Reading an antibody interface with an ArsR family regulator

The target, a DNA-binding transcriptional regulator of the ArsR family (or one domain of it): MKNSDDFLDGDIAGAAALMTMLASEARLQILCRLLDGERSVGDLAQACAVSQSTMSQQLKKLKEAGLVDSRRAGQTIYYSVKGHEAAAVLETLHKLYCAREE

The starting antibody Fv: VH: EVQLLESGGGLVQPGGSLRLSCAASGFLFEFHDMAWVRQAPGKGLEWVSLLKNDGNKQYYADSVKGRFTISRDNSKNTLFLQMNRLRVEDTAVYFCVRASFFMPGALGLWGRGTLVTVSS VL: DIQMTQSPSTLSASVGDRVTMTCRASQTVKSFLAWYQQKPGKAPKLLIYQASNLESGIPSRFSGSGSGTEFTLTISSLQPDDVATYYCQQDYKGLTFGLGTKVEIK

Backbone model:
Amino acid sequence: MKNSDDFLDGDIAGAAALMTMLASEARLQILCRLLDGERSVGDLAQACAVSQSTMSQQLKKLKEAGLVDSRRAGQTIYYSVKGHEAAAVLETLHKLYCAREE
Amino acid sequence: EVQLLESGGGLVQPGGSLRLSCAASGFLFEFHDMAWVRQAPGKGLEWVSLLKNDGNKQYYADSVKGRFTISRDNSKNTLFLQMNRLRVEDTAVYFCVRASFFMPGALGLWGRGTLVTVSS
Amino acid sequence: DIQMTQSPSTLSASVGDRVTMTCRASQTVKSFLAWYQQKPGKAPKLLIYQASNLESGIPSRFSGSGSGTEFTLTISSLQPDDVATYYCQQDYKGLTFGLGTKVEIK
Repeated sequence: MKNSDDFLDGDIAGAAALMTMLASEARLQILCRLLDGERSVGDLAQACAVSQSTMSQQLKKLKEAGLVDSRRAGQTIYYSVKGHEAAAVLETLHKLYCAREE
Repeated sequence: EVQLLESGGGLVQPGGSLRLSCAASGFLFEFHDMAWVRQAPGKGLEWVSLLKNDGNKQYYADSVKGRFTISRDNSKNTLFLQMNRLRVEDTAVYFCVRASFFMPGALGLWGRGTLVTVSS
Repeated sequence: DIQMTQSPSTLSASVGDRVTMTCRASQTVKSFLAWYQQKPGKAPKLLIYQASNLESGIPSRFSGSGSGTEFTLTISSLQPDDVATYYCQQDYKGLTFGLGTKVEIK
């Protein structure tokens, strides 16, 4: 049985799919805000200054890619970050492009 | 539910020590900078300390440098404040605060606070 | 340290009035300024971040403006629920709060 710990035989396709999803200003903004906690579609649309239909389309793409989950509370749908992979990449991007001394 | 819950406040004599804890839930704690802010009775807000998400950089207000130590355990979603050589002037409600990931200076999530009273 | 000076210390106005309060920094903080509302016995609540952005869930009657050294928080139509103390805070160098503006209804 071959060693299954070899990263080079791992999930390179999953990594590429993640980077493809992150190559969008809209999706980066959505994920960065969701790192602060779950948000409704309406709240995200307002925060990103886009229509609710546009925001729903972006959230559907993120959900299909496995980067967010949704839940219903009454008539409102909330989204949250799923997993740690996007957050880790966003942390690196934030340190490179948005870092400030405090 | 997203929340911060402080504990460990109480009455302590001048020169004593106290350790505050803050339990975080409902968010990815390890990606957020965390802070302590205090408020003396009847007074305004005073920043005390800030700790980067990975625990590698700590910042302190001049009034507490050398006496207070901020730390975190990301595996337990917990922030700490070790307070040594306490003075009467340290009497305050201490709030655990989370910095926003995308706007680290925006303090959008606050705990209820825990009271520390330093008195003879 | 960057000192934050708020004025007035106390502001009395009637329900429905437009109220304005100011925050002045001792040196430029660019747009790294936030506004908080605090009611007695409660934790502060973030209203405005980065000088002018309204936090999620905050009523649209609140607005912020300014950059550099002078900043303004405006309540377009004062409501009873807005009775509170308001703090500004900079995070350009370190993290410092103003002393607060107490808003009352007369």

The site includes helical residues around Cys32 to Asp36 and Ala87 to Lys95, with loop residues such as His84 and the tail from Cys98 to Glu102. Antibody residues carry H: for the heavy chain or L: for the light chain and are numbered sequentially along each, while target residues have no prefix. Every structure and every effect on binding described here comes from computation, not experiment. Each trial is compared with the parent sequence, the best design up to that point.

What happens on mutating H:leucine 28 to glycine? The predicted loss is large. This CDR-H1 leucine rests against His84 in the parent sequence, and the variant cannot be placed reliably on the target. Glycine removes the side chain and frees the backbone, either of which might unsettle the loop.

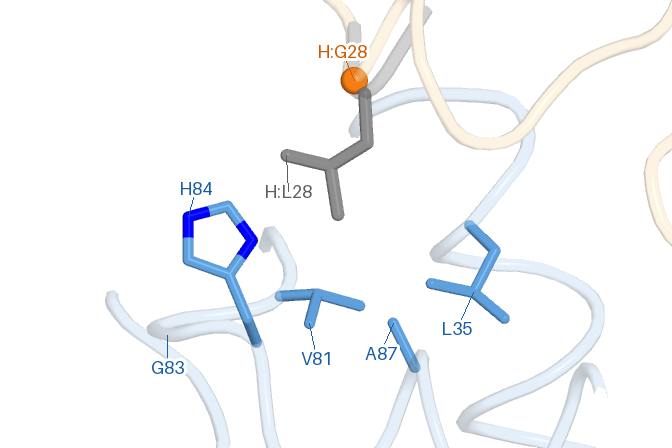
H:leucine 28 to glycine near Leu35, His84 and Ala87, with the old side chain gray, the new one orange and target residues blue. Each close-up shows one of several predicted models, with close polar atoms joined by dashes; the description keeps to bonds found in a majority of the models.

How does L:tyrosine 49 to serine fare together with L:aspartate 91 to leucine? The pair is computed to be strongly unfavorable. Framework L:Tyr49 hydrogen-bonds to Arg33, and L:Asp91 in CDR-L3 holds Arg100 through a salt bridge and a backbone hydrogen bond. Serine has less reach and leucine no charge, but no dependable complex emerges, and the two effects cannot be separated.

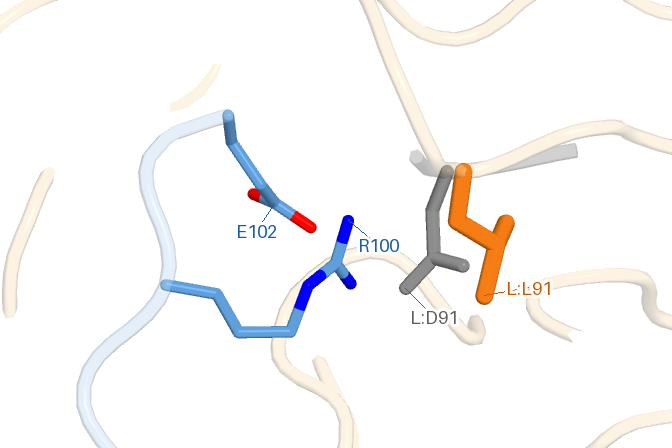
L:aspartate 91 to leucine beside Arg100 and Glu102, with the variant overlaid on the parent's pose.

What follows from H:proline 104 to threonine in CDR-H3? Predicted affinity is far lower, and the binding geometry becomes uncertain. The proline only grazes His94, so its ring may matter more for shaping the loop than for touching the target.

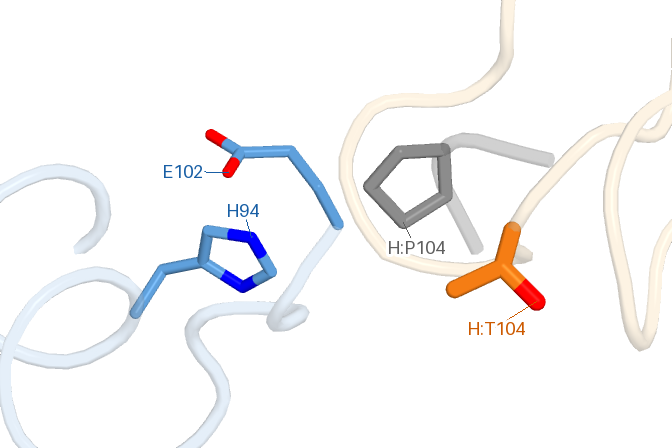
H:proline 104 to threonine near His94 and Glu102.

Suppose H:arginine 98 to asparagine accompanies H:phenylalanine 101 to arginine: what then? The modelled interface deteriorates sharply, leaving no trustworthy placement. In the parent's CDR-H3, H:Arg98 lies against Asp36 and hydrogen-bonds to its backbone, while H:Phe101 nestles among Cys32, Leu35, Leu90, Glu91 and His94. A charge probably suits that partly hydrophobic pocket poorly, though this trial cannot single out either mutation.

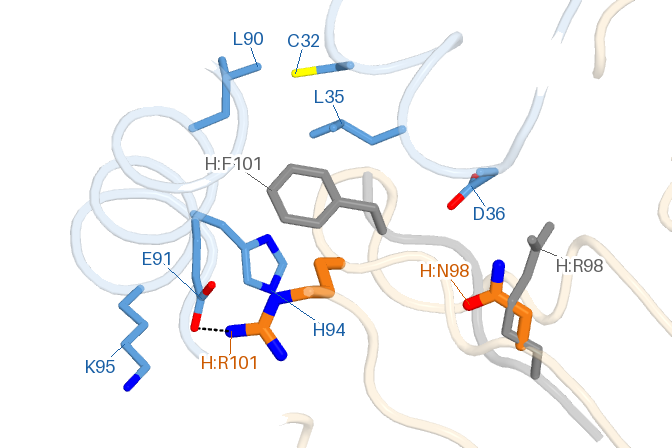
H:arginine 98 to asparagine and H:phenylalanine 101 to arginine, with Cys32, Leu35, Asp36, Leu90, Glu91 and His94.

What is the effect of L:glycine 94 to leucine in CDR-L3? It is predicted to be beneficial, and the variant becomes the parent sequence. Glycine scarcely meets Glu102, whereas the leucine variant forms a backbone hydrogen bond with it, perhaps because the loop is less flexible. H:Leu28 leaves His84 at the same time, so that contact appears dispensable and may not explain the first trial.

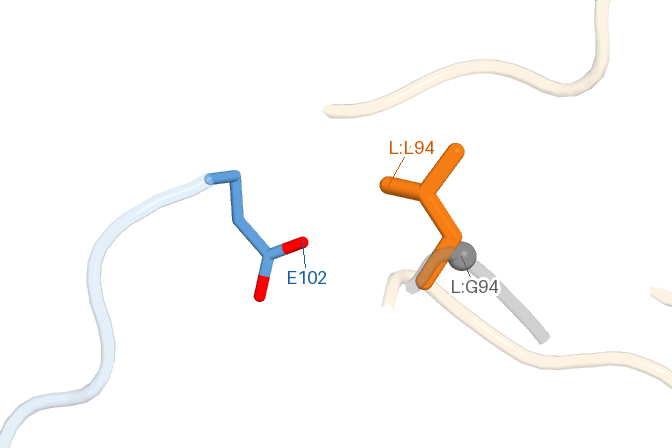
L:glycine 94 to leucine beside Glu102.

How does H:proline 104 to valine compare? Predicted affinity is lower. In this parent the proline leans on His94, while valine contacts Arg100 instead, and H:His32 trades packing against Asp36 for a hydrogen bond. Valine and threonine both lack proline's backbone constraint, which fits a role in shaping the loop.

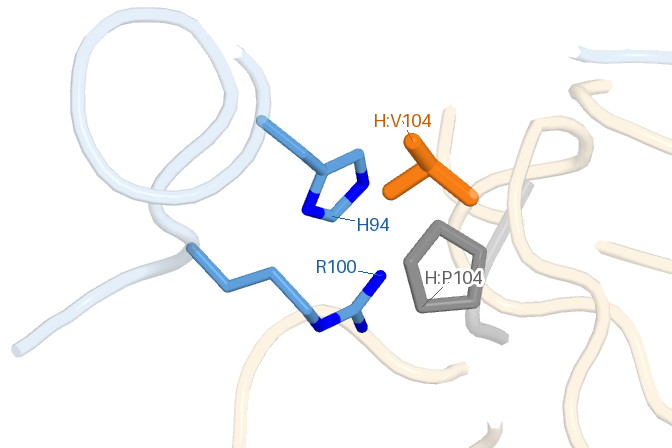
H:proline 104 to valine with His94 and Arg100.

What comes of pairing H:glutamate 30 to isoleucine with L:leucine 94 to tyrosine? The result is a large predicted loss. H:Glu30 in CDR-H1 touches and hydrogen-bonds to His84, and L:Leu94 makes the backbone bond to Glu102. Isoleucine has no polar group to offer, and tyrosine might crowd CDR-L3, but the variant's position is too uncertain to confirm either idea.

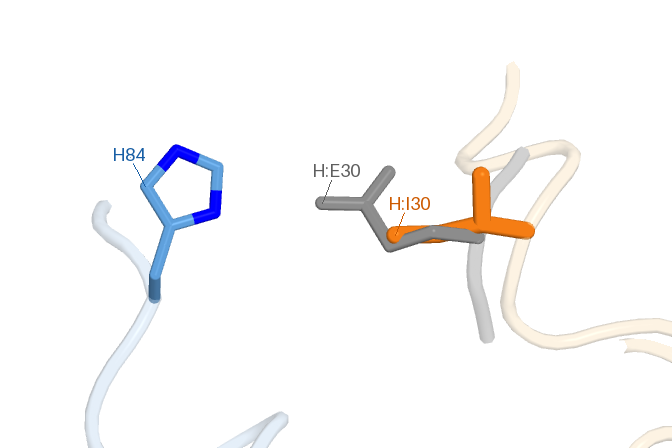
H:glutamate 30 to isoleucine beside His84.

And H:glycine 108 to aspartate, combined with L:tyrosine 92 to isoleucine? The modelled interface improves, and both mutations are carried forward. Position 108 in CDR-H3 goes from having no lasting contact to holding a negative charge near Asp36, ordinarily a drawback. In CDR-L3, tyrosine brushes Arg100 and Glu102, and isoleucine brushes only Arg100. These contacts do not explain the gain, but changes elsewhere might: H:His32 and the backbone of H:Phe102 gain hydrogen bonds to Asp36, although H:Glu30 loses its bond to His84. Neither mutation can take the credit alone.

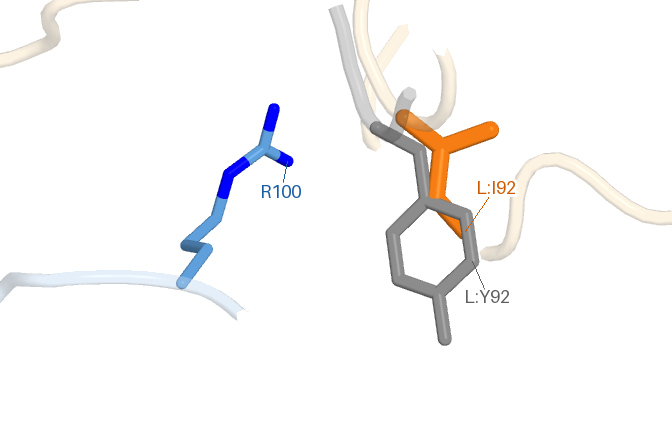
L:tyrosine 92 to isoleucine beside Arg100.

What does L:serine 31 to asparagine do in CDR-L1? It is predicted to be neutral, and the parent sequence stays. Neither small polar side chain engages the target steadily. H:Tyr59 loses its packing against Glu102 without apparent cost.

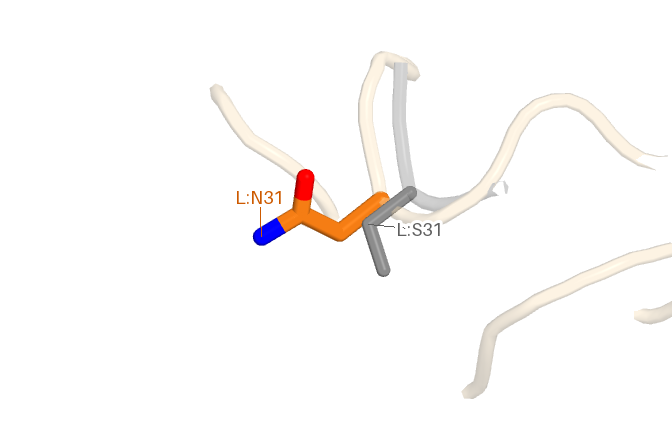
L:serine 31 to asparagine, with no target residue close enough to draw.

Where does H:phenylalanine 102 to glycine lead? To a predicted gain, and a new parent sequence. The CDR-H3 phenylalanine lies against Cys32 and Arg33. Glycine gives up that packing, keeps the backbone bond to Asp36 and adds a main-chain hydrogen bond with Cys32. Removing the ring plausibly lets the loop settle closer to the helix, outweighing the contacts that H:Phe101 and H:Pro104 lose at His94.

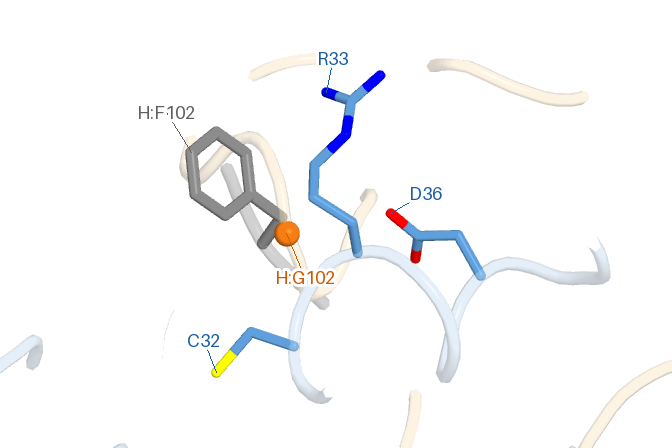
H:phenylalanine 102 to glycine with Cys32, Arg33 and Asp36.

What about H:alanine 99 to proline alongside L:phenylalanine 32 to tryptophan? The pair is computed to be favorable, and both join the parent sequence. In CDR-H3, alanine has no steady partner and proline just reaches Arg100. In CDR-L1, phenylalanine rests on Arg100, while tryptophan rests on Cys98. Arg100 gains a salt bridge with H:Asp33 and packing from H:Leu50, and H:His32 settles against Leu35. Better seating of the target's tail may explain the result, though the share of each mutation is unknown.

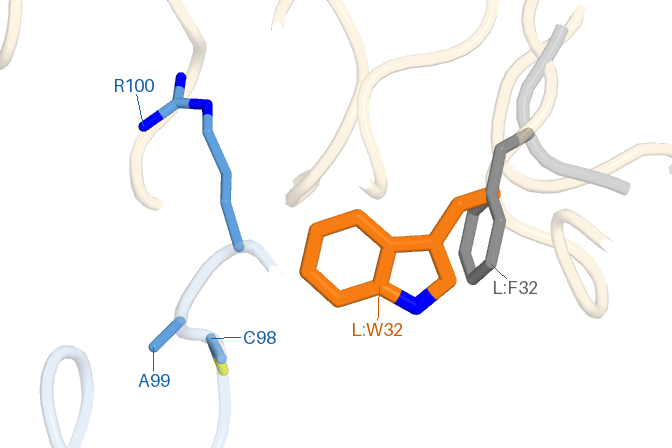
L:phenylalanine 32 to tryptophan with Cys98, Ala99 and Arg100.

How does the design respond to H:glycine 55 to glutamate in CDR-H2? Predicted affinity is lower. Neither residue holds a contact with the target, so the effect is probably indirect, perhaps through a turn that prefers glycine. H:Asp54 gains packing against Lys95, but the H:Phe101 backbone bond to His94, present again in this parent, disappears along with a salt bridge between L:Lys30 and Glu101.

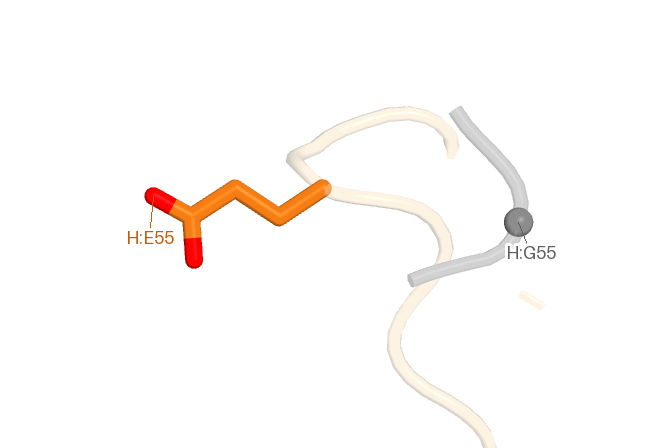
H:glycine 55 to glutamate, with the parent overlaid on the variant's pose and no target residue close enough to draw.

What results from H:phenylalanine 31 to glutamine? The mutation is predicted to be strongly deleterious. The CDR-H1 ring covers His84, Ala87, Ala88 and Glu91, whereas glutamine finds no stable partner. The small alanines probably offer a shallow surface better suited to a flat nonpolar ring than to a flexible amide. H:His32 also loses its packing on Leu35, as does H:Leu50 on Arg100.

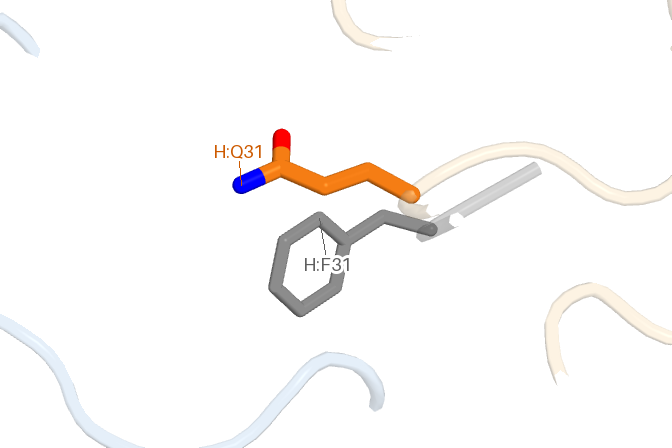
H:phenylalanine 31 to glutamine, with the parent overlaid on the variant's pose and no target residue close enough to draw.

What does H:arginine 98 to asparagine do on its own? It brings a large predicted loss. Arginine now adds a salt bridge to its packing and hydrogen bonding at Asp36, and the shorter, uncharged asparagine keeps none of these. Arg100 also loses H:Asp33 and H:Leu50. New salt bridges, H:Asp108 to Arg39 and L:Glu55 to Arg33, do not compensate. This mutation may therefore have contributed to the earlier result with H:phenylalanine 101 to arginine.

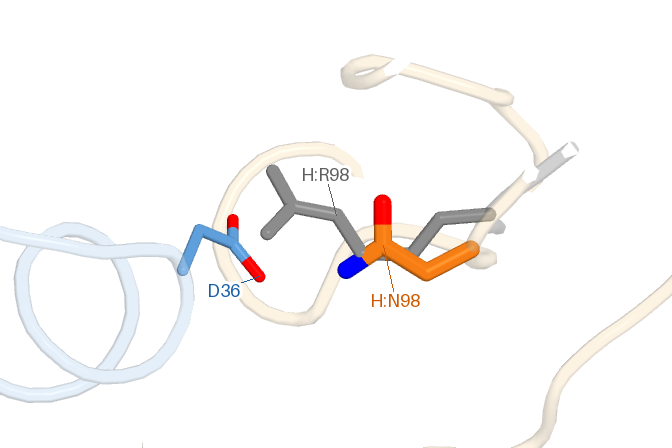
H:arginine 98 to asparagine beside Asp36.

How does L:aspartate 91 to glutamate turn out? The modelled interface deteriorates. Aspartate sits against Arg100 and forms a salt bridge, but glutamate makes only glancing contact despite its identical charge. The extra methylene seems to misplace the carboxylate. H:Tyr59 gains a hydrogen bond to Glu102, while H:Leu50 leaves Arg100 and L:Lys30 leaves Glu101.

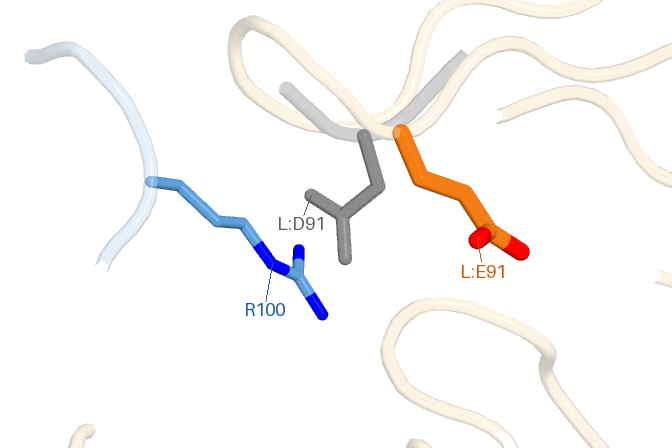
L:aspartate 91 to glutamate beside Arg100.

What happens when H:tyrosine 59 to arginine is made with H:serine 100 to aspartate? Predicted affinity is much lower, with no reliable model of the complex. H:Tyr59 in CDR-H2 only skims Glu102, while H:Ser100 in CDR-H3 hydrogen-bonds to Asp36. Replacing that hydroxyl with a carboxylate could repel Asp36, although the arginine may also contribute.

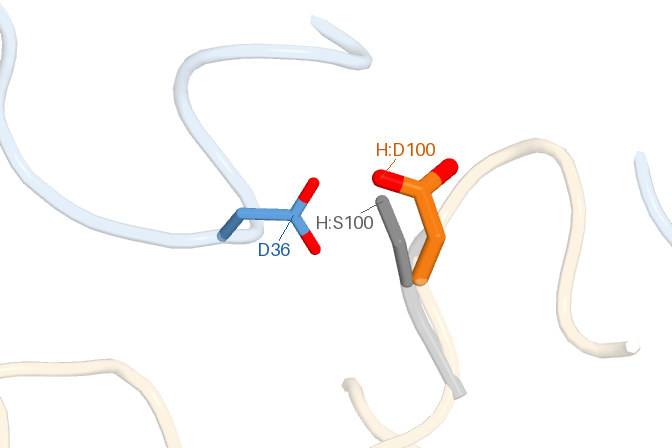
H:serine 100 to aspartate beside Asp36, with the variant overlaid on the parent's pose.

What is the outcome of H:aspartate 108 to threonine? It is computed to be unfavorable. Threonine removes the like charge near Asp36 and touches that residue lightly, but the backbone bond from H:Gly102 to Asp36 is lost. Aspartate may help organize CDR-H3, an inference also consistent with the gain when it replaced glycine as part of a pair.

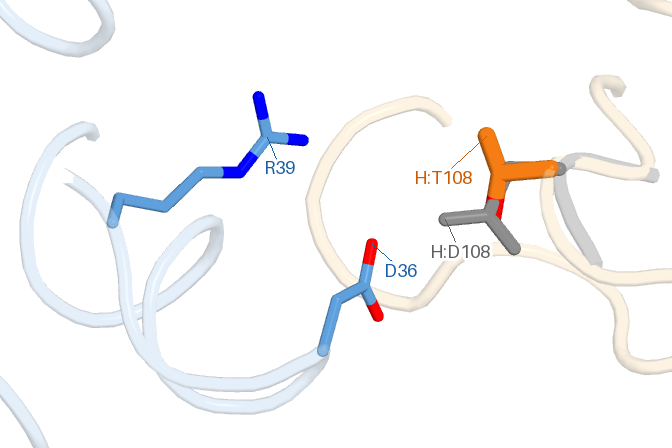
H:aspartate 108 to threonine with Asp36 and Arg39.

The best design overall carries H:Pro99, H:Gly102, H:Asp108, L:Trp32, L:Ile92 and L:Leu94. Its interface is modelled with confidence, and its predicted affinity is far higher than that of the starting antibody.

Its sequence: VH: EVQLLESGGGLVQPGGSLRLSCAASGFLFEFHDMAWVRQAPGKGLEWVSLLKNDGNKQYYADSVKGRFTISRDNSKNTLFLQMNRLRVEDTAVYFCVRPSFGMPGALDLWGRGTLVTVSS VL: DIQMTQSPSTLSASVGDRVTMTCRASQTVKSWLAWYQQKPGKAPKLLIYQASNLESGIPSRFSGSGSGTEFTLTISSLQPDDVATYYCQQDIKLLTFGLGTKVEIK

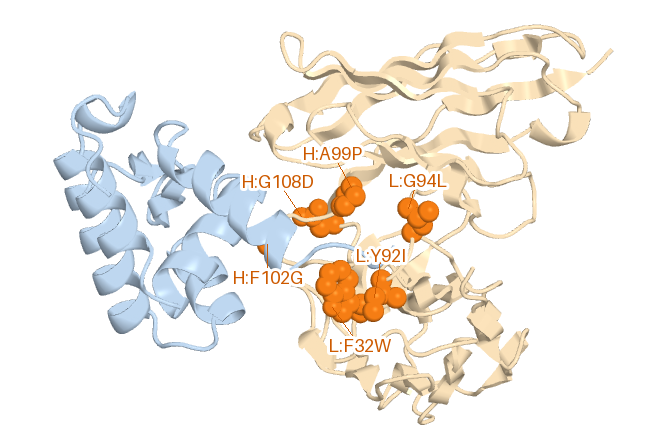
The whole final complex, with the target pale blue, the binder pale orange and side chains that differ from the start as orange spheres.

Against this target, the predictions favor surrounding Asp36 with hydrogen-bond donors and a positive charge: H:Arg98, H:Ser100, H:His32 and the CDR-H3 backbone. They favor an aromatic ring at H:31 over Ala87 and Ala88, and retain H:Phe101 beside Leu35 and Leu90, although it is never varied alone. Arg100 suits short acidic partners, L:Asp91 and H:Asp33, while L:Trp32 covers Cys98. Polar contacts from L:Tyr49 to Arg33, H:Asn53 to Glu91 and H:Asp54 to Lys95 complete the rim.

Loop shape appears to matter too, with the predictions favoring glycine at H:55 and H:102, proline at H:104, leucine over glycine at H:28 and L:94, and aspartate over threonine at H:108. They argue against removing the charge at H:98, making H:31 polar or lengthening the acid at L:91. An acid at H:100 or a base at H:101 also looks risky, though that evidence comes only from paired mutations.